# Mutational analysis of a nanobody designed against KefF

The target is KefF, the glutathione-regulated potassium-efflux system ancillary protein, from Pseudomonadota.

Target sequence: MHALIVVAHHQPRSLTHSVATQIAEGLTQAEPANTCEIADLYAQGFQPVFGAADFAVHHREALPPADVQAEHARIDRADALVLVFPVYWWSMPALLKGWIDRVFSNGWAFDYGSDQKHIKKLQRLRVHLVGLGGADAGAFQRHGYAAAMKAQIEHGIFDYSGATVQSSTLLLESESSDPQGHLQTAYKIGVRIFPVPGGSEPAREGTRAVELIAS

Starting nanobody, numbered sequentially along the chain: DVQLVESGGGLVQPGGSLRLSCAASGRTSDIDIMGWFRQAPGKEREFIGAIRLYGGSTYYALSEKGRFTISRDNSKNTLYLQMNSLRPEDTAVYYCAAYIVIKERGENIEYWGQGTLVTVSS

In silico complex, binder last:
Amino acid sequence: MHALIVVAHHQPRSLTHSVATQIAEGLTQAEPANTCEIADLYAQGFQPVFGAADFAVHHREALPPADVQAEHARIDRADALVLVFPVYWWSMPALLKGWIDRVFSNGWAFDYGSDQKHIKKLQRLRVHLVGLGGADAGAFQRHGYAAAMKAQIEHGIFDYSGATVQSSTLLLESESSDPQGHLQTAYKIGVRIFPVPGGSEPAREGTRAVELIAS
Amino acid sequence: DVQLVESGGGLVQPGGSLRLSCAASGRTSDIDIMGWFRQAPGKEREFIGAIRLYGGSTYYALSEKGRFTISRDNSKNTLYLQMNSLRPEDTAVYYCAAYIVIKERGENIEYWGQGTLVTVSS
Repeated sequence: MHALIVVAHHQPRSLTHSVATQIAEGLTQAEPANTCEIADLYAQGFQPVFGAADFAVHHREALPPADVQAEHARIDRADALVLVFPVYWWSMPALLKGWIDRVFSNGWAFDYGSDQKHIKKLQRLRVHLVGLGGADAGAFQRHGYAAAMKAQIEHGIFDYSGATVQSSTLLLESESSDPQGHLQTAYKIGVRIFPVPGGSEPAREGTRAVELIAS
Repeated sequence: DVQLVESGGGLVQPGGSLRLSCAASGRTSDIDIMGWFRQAPGKEREFIGAIRLYGGSTYYALSEKGRFTISRDNSKNTLYLQMNSLRPEDTAVYYCAAYIVIKERGENIEYWGQGTLVTVSS
């Protein structure tokens, strides 16, 4: 099976990139026939700004621009999509959000037109979210930030398109002096990307990793 | 290189049906997307619809309003456009296009057929 791992961090030696590498290693260890591609949006220079050409696609008046078509081709080949990103302002960073805005377009991710029928098109795609945050779990809970992220990202983007978010993990307190706990969690995420019989494991209290997929 | 040859155009009465074909040859294994466009006299070229060859997903411009269907025969490298309930406004030259996506550059290479004329008139 094939995974696309999308990384959105400006520094190639960041903890975010190291987490992505550990996910890729775990994926291959689980089954050596598994493959992955790491797409570094900063290194690729992806243009995140939604413009007139994207607006024409949204109204189903044009084919997607060539750069969006390229991203569609990468995701079309993938059985799982893994997003690895720093949490900025309790959400995705601008580059990753702009990638979503332009790539998850009408006609590819869903069909919505003059007949007002909404048709989800990404039911085959499994999604894993891995966010890195400096704040602790209490900060995310006190003002409903975790719930807001779930509503906007898991429901508003992926459920709307028919893609199933299989896991959503926040690697919190990421600026601590010991990143090894987060790297071990990333490896385990990689091992479980392609599910096997036996179900999922709950997040453990006392780790700085939190799963957001509670009911 | 990719060569595209459209066929099946002609004269048809209003309310009639017509099926256009586009035969692809050359580097057909590299094609990522194929689509149909049309250009009526004095108008800009108009997108009709496309199919992504990996996975076979289709999508259509809203202007056709469900009268047109795109399909493909992989074994023959042929793209089809089934047109139903034809109207005089559908009179145009119909073009087939193929796209090879260059993922690392966010670019594509476009190939176009010569077009086939469809005339809808009584």

All structures are computer models, and all effects on binding are predicted from them rather than measured.

## 1. Y99F in CDR3

Nanobody Tyr99 rests against KefF Leu63, and Y99F removes its hydroxyl group. Predicted affinity is essentially unchanged, so the starting design remains the template on which mutations are made. Phe99 still meets Leu63, although nanobody Phe37 loses its contact with that leucine. The ring alone appears sufficient here.

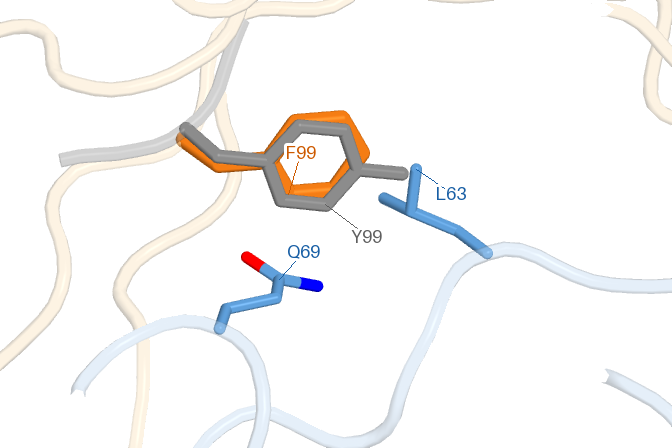
Y99F, with the old side chain in gray, the new one in orange, and KefF Leu63 and Gln69 in blue. Each close-up shows one of several predicted models, with close polar atoms joined by dashes; the discussion ignores those that don't recur across predictions.

## 2. Y59W in CDR2

Y59W enlarges a ring that lies against Leu63, Pro64 and Gly107 in the target's loops. Predicted affinity decreases, and Tyr59 is retained. The variant cannot be placed reliably on KefF, so its contacts are unknown. The indole may be too bulky for the space between these loops.

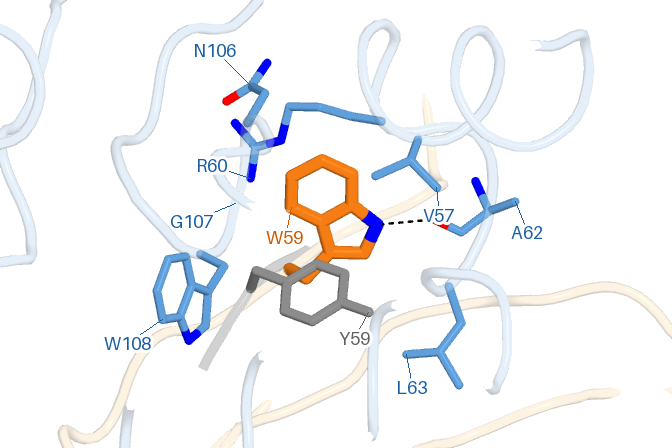
Y59W among KefF loop residues, including Arg60, Leu63, Gly107 and Trp108.

## 3. Y54V in CDR2

The nanobody's Tyr54 covers KefF Asp76 and Arg77, and Y54V exchanges it for a small, β-branched residue. The mutation lowers predicted affinity and is set aside. Modelling gives no dependable arrangement for this complex, but valine plausibly lacks the reach to cover the two helical residues.

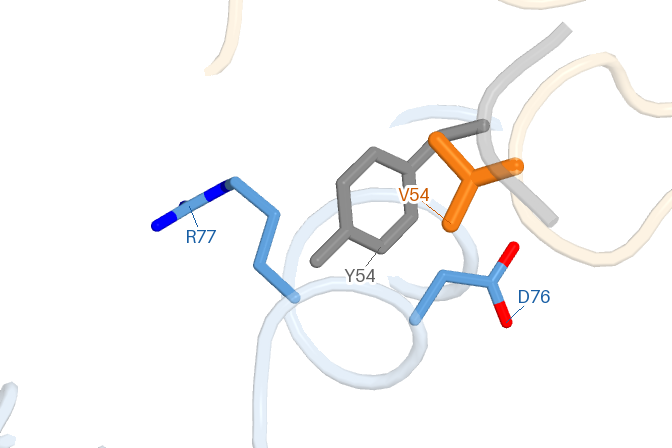
Y54V beside Asp76 and Arg77 of KefF.

## 4. K103V in CDR3

Lys103 of the nanobody contacts target Ala70 and Arg74, with its positive charge near Arg77. K103V substitutes a short, neutral side chain. Predicted affinity increases sharply, and this variant becomes the template.

Val103 keeps only the Arg74 contact. Elsewhere, nanobody Arg52 and Tyr59 gain hydrogen bonds to the backbones of KefF Gly107 and Val57, respectively, while Arg52 loses its salt bridge to KefF Asp76. Relief of charge repulsion beside an arginine-bearing helix is the likely benefit, though the CDR2 changes may contribute.

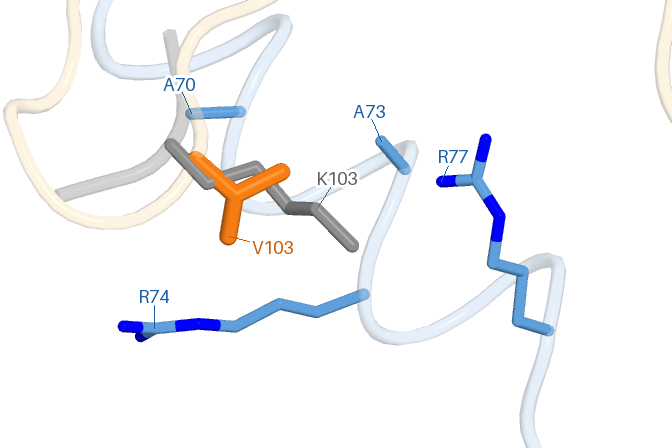
K103V and the KefF helix residues Ala70, Ala73, Arg74 and Arg77.

## 5. N108T in CDR3

In the new template, Asn108 touches KefF Ala66 and forms a hydrogen bond with KefF Gln69. N108T replaces it with a branched, hydroxyl-bearing residue. The result is a decrease in predicted affinity, and the template stands. Thr108 touches both target residues without the hydrogen bond, suggesting that simple contact does not replace the polar interaction.

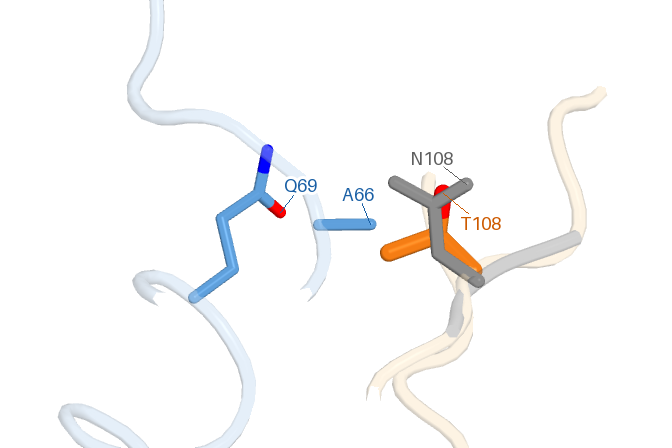
N108T next to target Ala66 and Gln69.

## 6. Y54W in CDR2

This round puts a larger ring, through Y54W, where Tyr54 meets target Asp76 and Arg77. Predicted affinity holds steady, and tyrosine stays. Trp54 preserves both contacts and adds a hydrogen bond to the Asp76 backbone. That bond brings no evident benefit, perhaps because it merely replaces one with water.

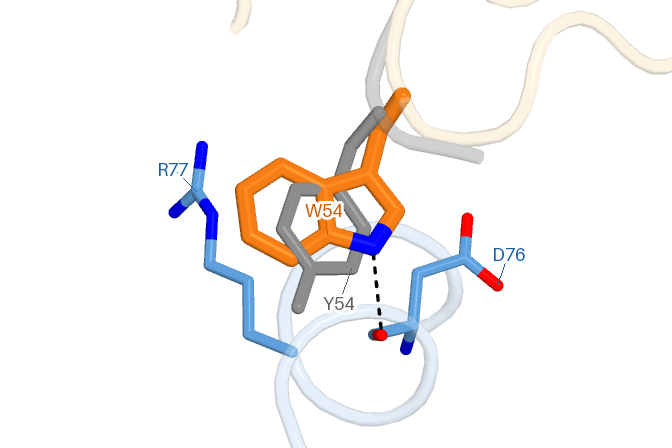
Y54W with KefF Asp76 and Arg77.

## 7. N108M in CDR3

N108M places a flexible, nonpolar chain where asparagine contacts KefF Ala66 and bonds to Gln69. Predicted affinity falls, so the mutation is dropped. Met108 lies against both residues but makes no hydrogen bond. Nanobody Arg52 also shifts, leaving the vicinity of target Lys121 and bonding to Gln69 instead of the Gly107 backbone. The missing bond at position 108 is a likely cause, although this rearrangement complicates the reading.

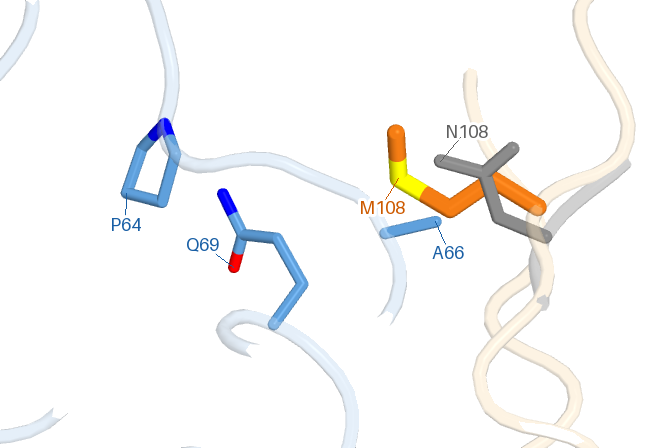
N108M near Pro64, Ala66 and Gln69 of the target.

## 8. N108S in CDR3

With N108S, a small hydroxyl side chain replaces the asparagine that touches target Ala66 and bonds to Gln69. There is no appreciable change in predicted affinity, and the template keeps Asn108. Ser108 gives up Ala66 but retains the Gln69 hydrogen bond, while a salt bridge between nanobody Asp32 and KefF Arg77 disappears. The bond to Gln69 therefore seems more important than contact with Ala66. Threonine's extra methyl group may prevent the geometry that serine achieves.

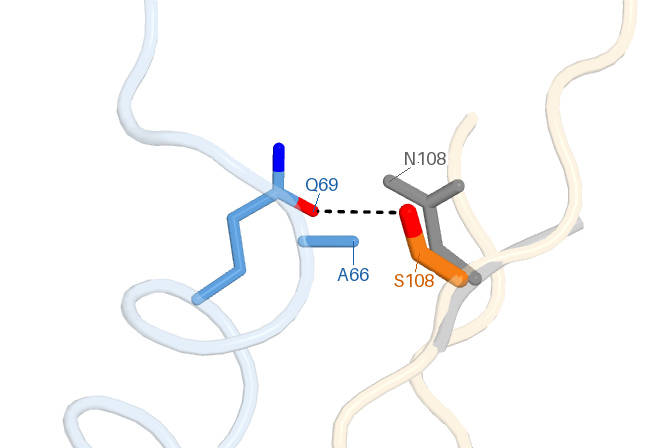
N108S alongside KefF Ala66 and Gln69.

## 9. N108D in CDR3

N108D preserves the shape of the residue facing KefF Ala66 and Gln69, but turns its hydrogen-bonding amide into a carboxylate. Predicted affinity decreases, leaving the template as it is. Asp108 touches only Ala66, and nanobody Asp32 and Tyr54 both lose their interactions with target Arg77. Unlike asparagine and serine, a charged aspartate side chain cannot donate a hydrogen bond, which may be what Gln69 requires.

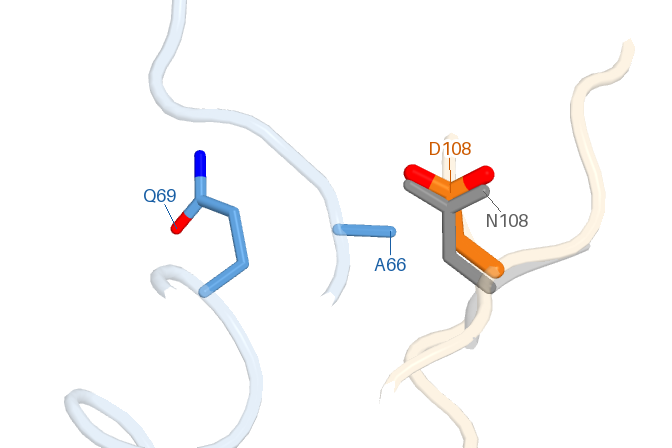
N108D shown with target Ala66 and Gln69.

## 10. N108Q in CDR3

The N108Q mutation keeps the amide that bonds to target Gln69 and adds one methylene to the chain that touches Ala66. This variant has lower predicted affinity and is not carried forward. Gln108 maintains the Ala66 contact but loses the hydrogen bond. The polar group apparently has to sit at a suitable distance from the backbone.

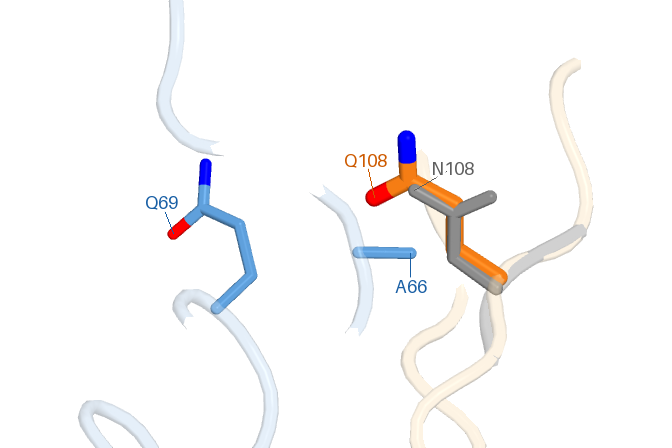
N108Q with Ala66 and Gln69 of KefF.

## 11. V103D in CDR3

Val103 of the template sits against KefF Arg74, and V103D introduces a negative charge there. Predicted affinity decreases steeply, so valine is kept. No trustworthy model of the complex emerges. Although an acid might seem suited to the neighbouring arginines, the cost of stripping water from it may outweigh any attraction. Since valine also outperforms lysine, the position probably favors nonpolar contact over either charge.

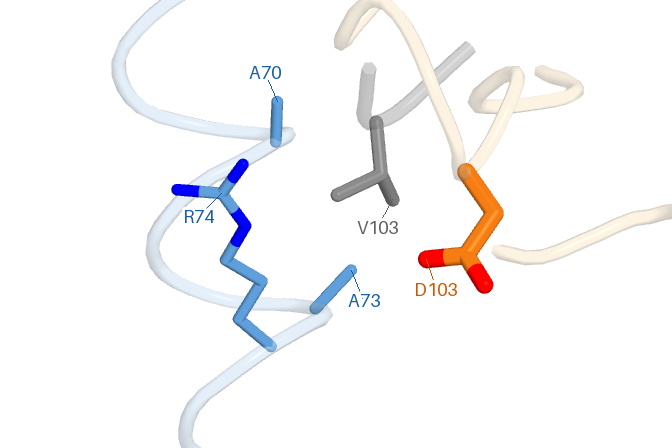
V103D laid onto the template's pose, with KefF Ala70, Ala73 and Arg74.

## 12. R52Y in CDR2

Nanobody Arg52 bonds to the backbone of KefF Gly107 and contacts KefF Trp108, while lying near the target's positively charged Lys121. R52Y replaces it with a neutral aromatic residue. Predicted affinity increases, making this variant the new template.

Tyr52 keeps the Trp108 contact and, in place of the Gly107 bond, both touches and hydrogen-bonds to KefF His72. The gain may reflect the ring's fit against two aromatic side chains, the removal of repulsion from Lys121, or both.

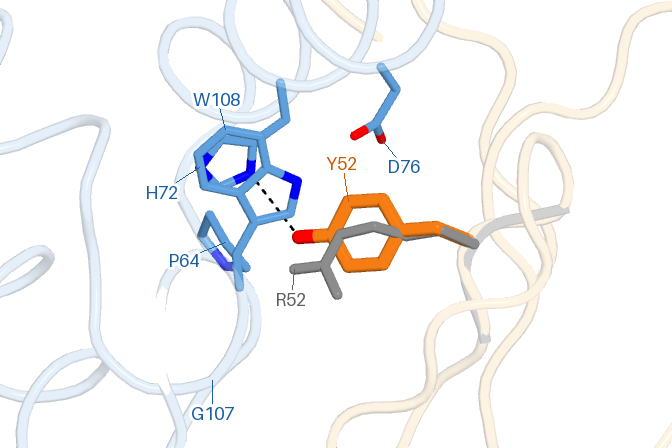
R52Y among target Pro64, His72, Asp76, Gly107 and Trp108.

## 13. Y59F in CDR2

Tyr59 now forms hydrogen bonds to the backbones of KefF Val57 and Ala62, and nestles against Arg60, Leu63, Pro64 and Gly107. Y59F deletes its hydroxyl. Predicted affinity stays about level, and the template is unaltered. Phe59 loses the hydrogen bonds but preserves the other contacts. Together with the tryptophan result, this suggests that the fit of a six-membered ring matters most.

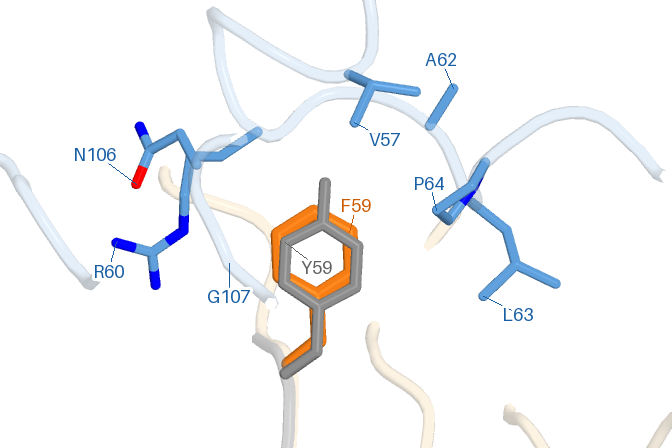
Y59F surrounded by KefF residues including Val57, Arg60, Ala62, Leu63, Pro64 and Gly107.

## 14. Y54L in CDR2

Y54L substitutes an aliphatic side chain for the ring lying over target Asp76 and Arg77. The variant roughly matches the template in predicted affinity and is not adopted. Leu54 maintains both contacts. Because leucine, tyrosine and tryptophan all serve where valine does not, reach or the absence of β-branching seems to matter more than aromaticity.

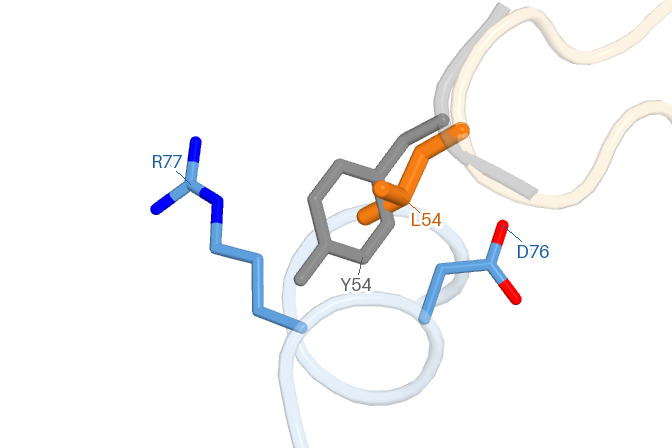
Y54L next to target Asp76 and Arg77.

## 15. E107F in CDR3

The nanobody's Glu107 only grazes KefF Ala66, and E107F swaps its charge for a hydrophobic ring. A decrease in predicted affinity follows, and glutamate remains. Phe107 makes equally marginal contact, while nanobody Ala50 loses touch with target Leu63. The local contacts do not clearly explain the result.

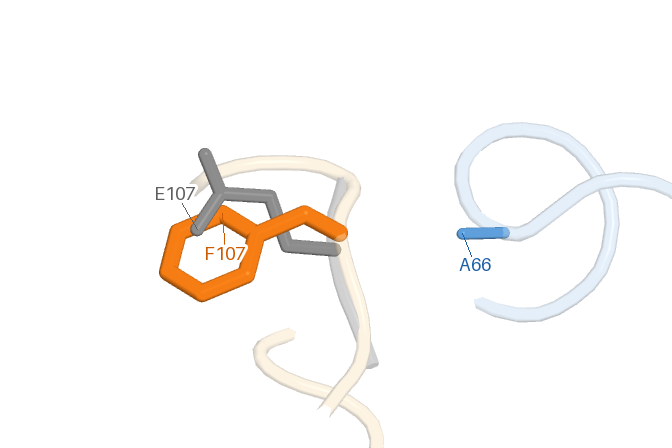
E107F near KefF Ala66.

## 16. G55R in CDR2

Gly55 has no consistent contact with the target. G55R gives this nanobody position a long, positively charged side chain. Predicted affinity rises, and the mutation joins the template.

Arg55 forms a salt bridge with KefF Asp79, bonds to the Asp76 backbone, and lies against Asp76 and Arg124. Nanobody Leu62 also gains a backbone-to-backbone hydrogen bond with target Arg60, as Tyr59 loses contact with that arginine. The new interactions presumably outweigh the repulsion between Arg55 and nearby Arg124.

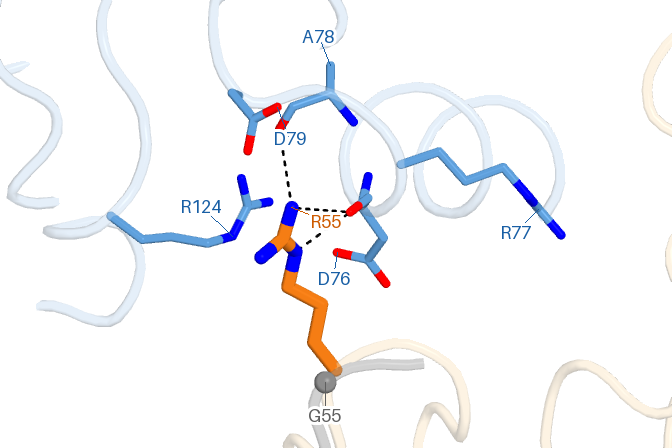
G55R with KefF Asp76, Arg77, Ala78, Asp79 and Arg124.

## 17. N108L in CDR3

Asn108 still contacts KefF Ala66 and bonds to Gln69, and N108L replaces it with a nonpolar residue of similar size. Predicted affinity decreases markedly, so asparagine is retained. Leu108 touches both residues, but its side chain cannot form a hydrogen bond. Nanobody Val101 also loses contact with target Gln69, and Phe47 with target Glu61. This wider disturbance may add to the cost of the missing bond.

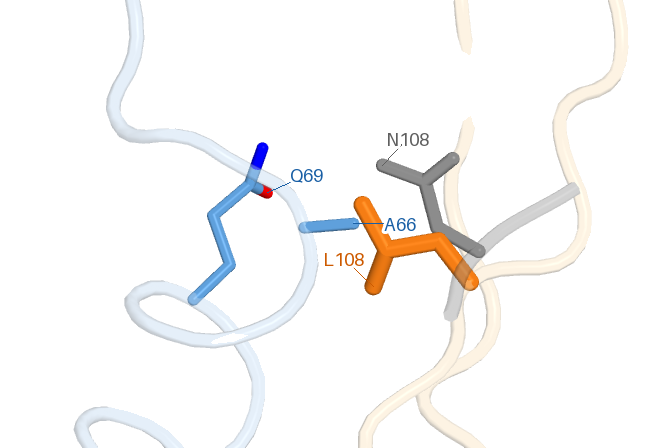
N108L beside target Ala66 and Gln69.

## The best design and the preferences of KefF

The best design of the series combines K103V, R52Y and G55R. Its predicted affinity is far higher than that of the starting nanobody, and its interface is modelled with confidence.

Final sequence: DVQLVESGGGLVQPGGSLRLSCAASGRTSDIDIMGWFRQAPGKEREFIGAIYLYRGSTYYALSEKGRFTISRDNSKNTLYLQMNSLRPEDTAVYYCAAYIVIVERGENIEYWGQGTLVTVSS

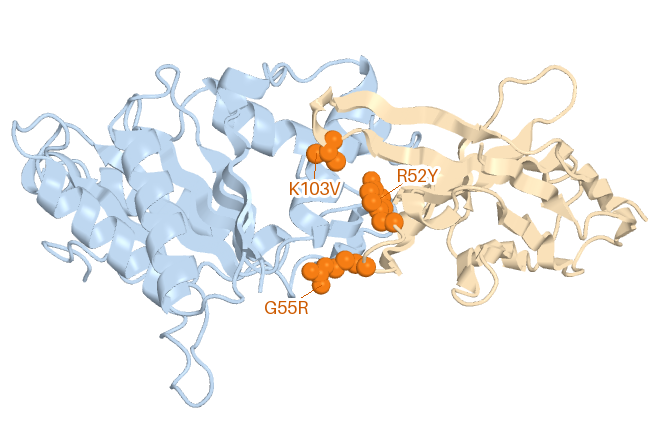
The final complex, with KefF in pale blue, the nanobody in pale orange, and the R52Y, G55R and K103V side chains as orange spheres.

In the model, nanobody Phe47, Tyr59 and Tyr99 gather around KefF Leu63, Ile33 and Val101 meet KefF Gln69, and Asp32 pairs with KefF Arg77. The nanobody backbone adds hydrogen bonds to target Arg60, Asp67 and Lys121. Of these nanobody positions, only 59 and 99 are varied, and both accept tyrosine or phenylalanine.

In CDR2, the predictions favor tyrosine at 52 against target His72 and Trp108, leucine or a large aromatic residue at 54 over Asp76 and Arg77, and arginine at 55 to reach Asp79. In CDR3, they favor a small nonpolar residue such as valine at 103 beside target Arg74, and asparagine or serine at 108 to form a hydrogen bond with Gln69.

The same predictions argue against either charge at nanobody position 103, tryptophan at 59, valine at 54, phenylalanine at 107, and side chains at 108 that give up the hydrogen bond to KefF Gln69.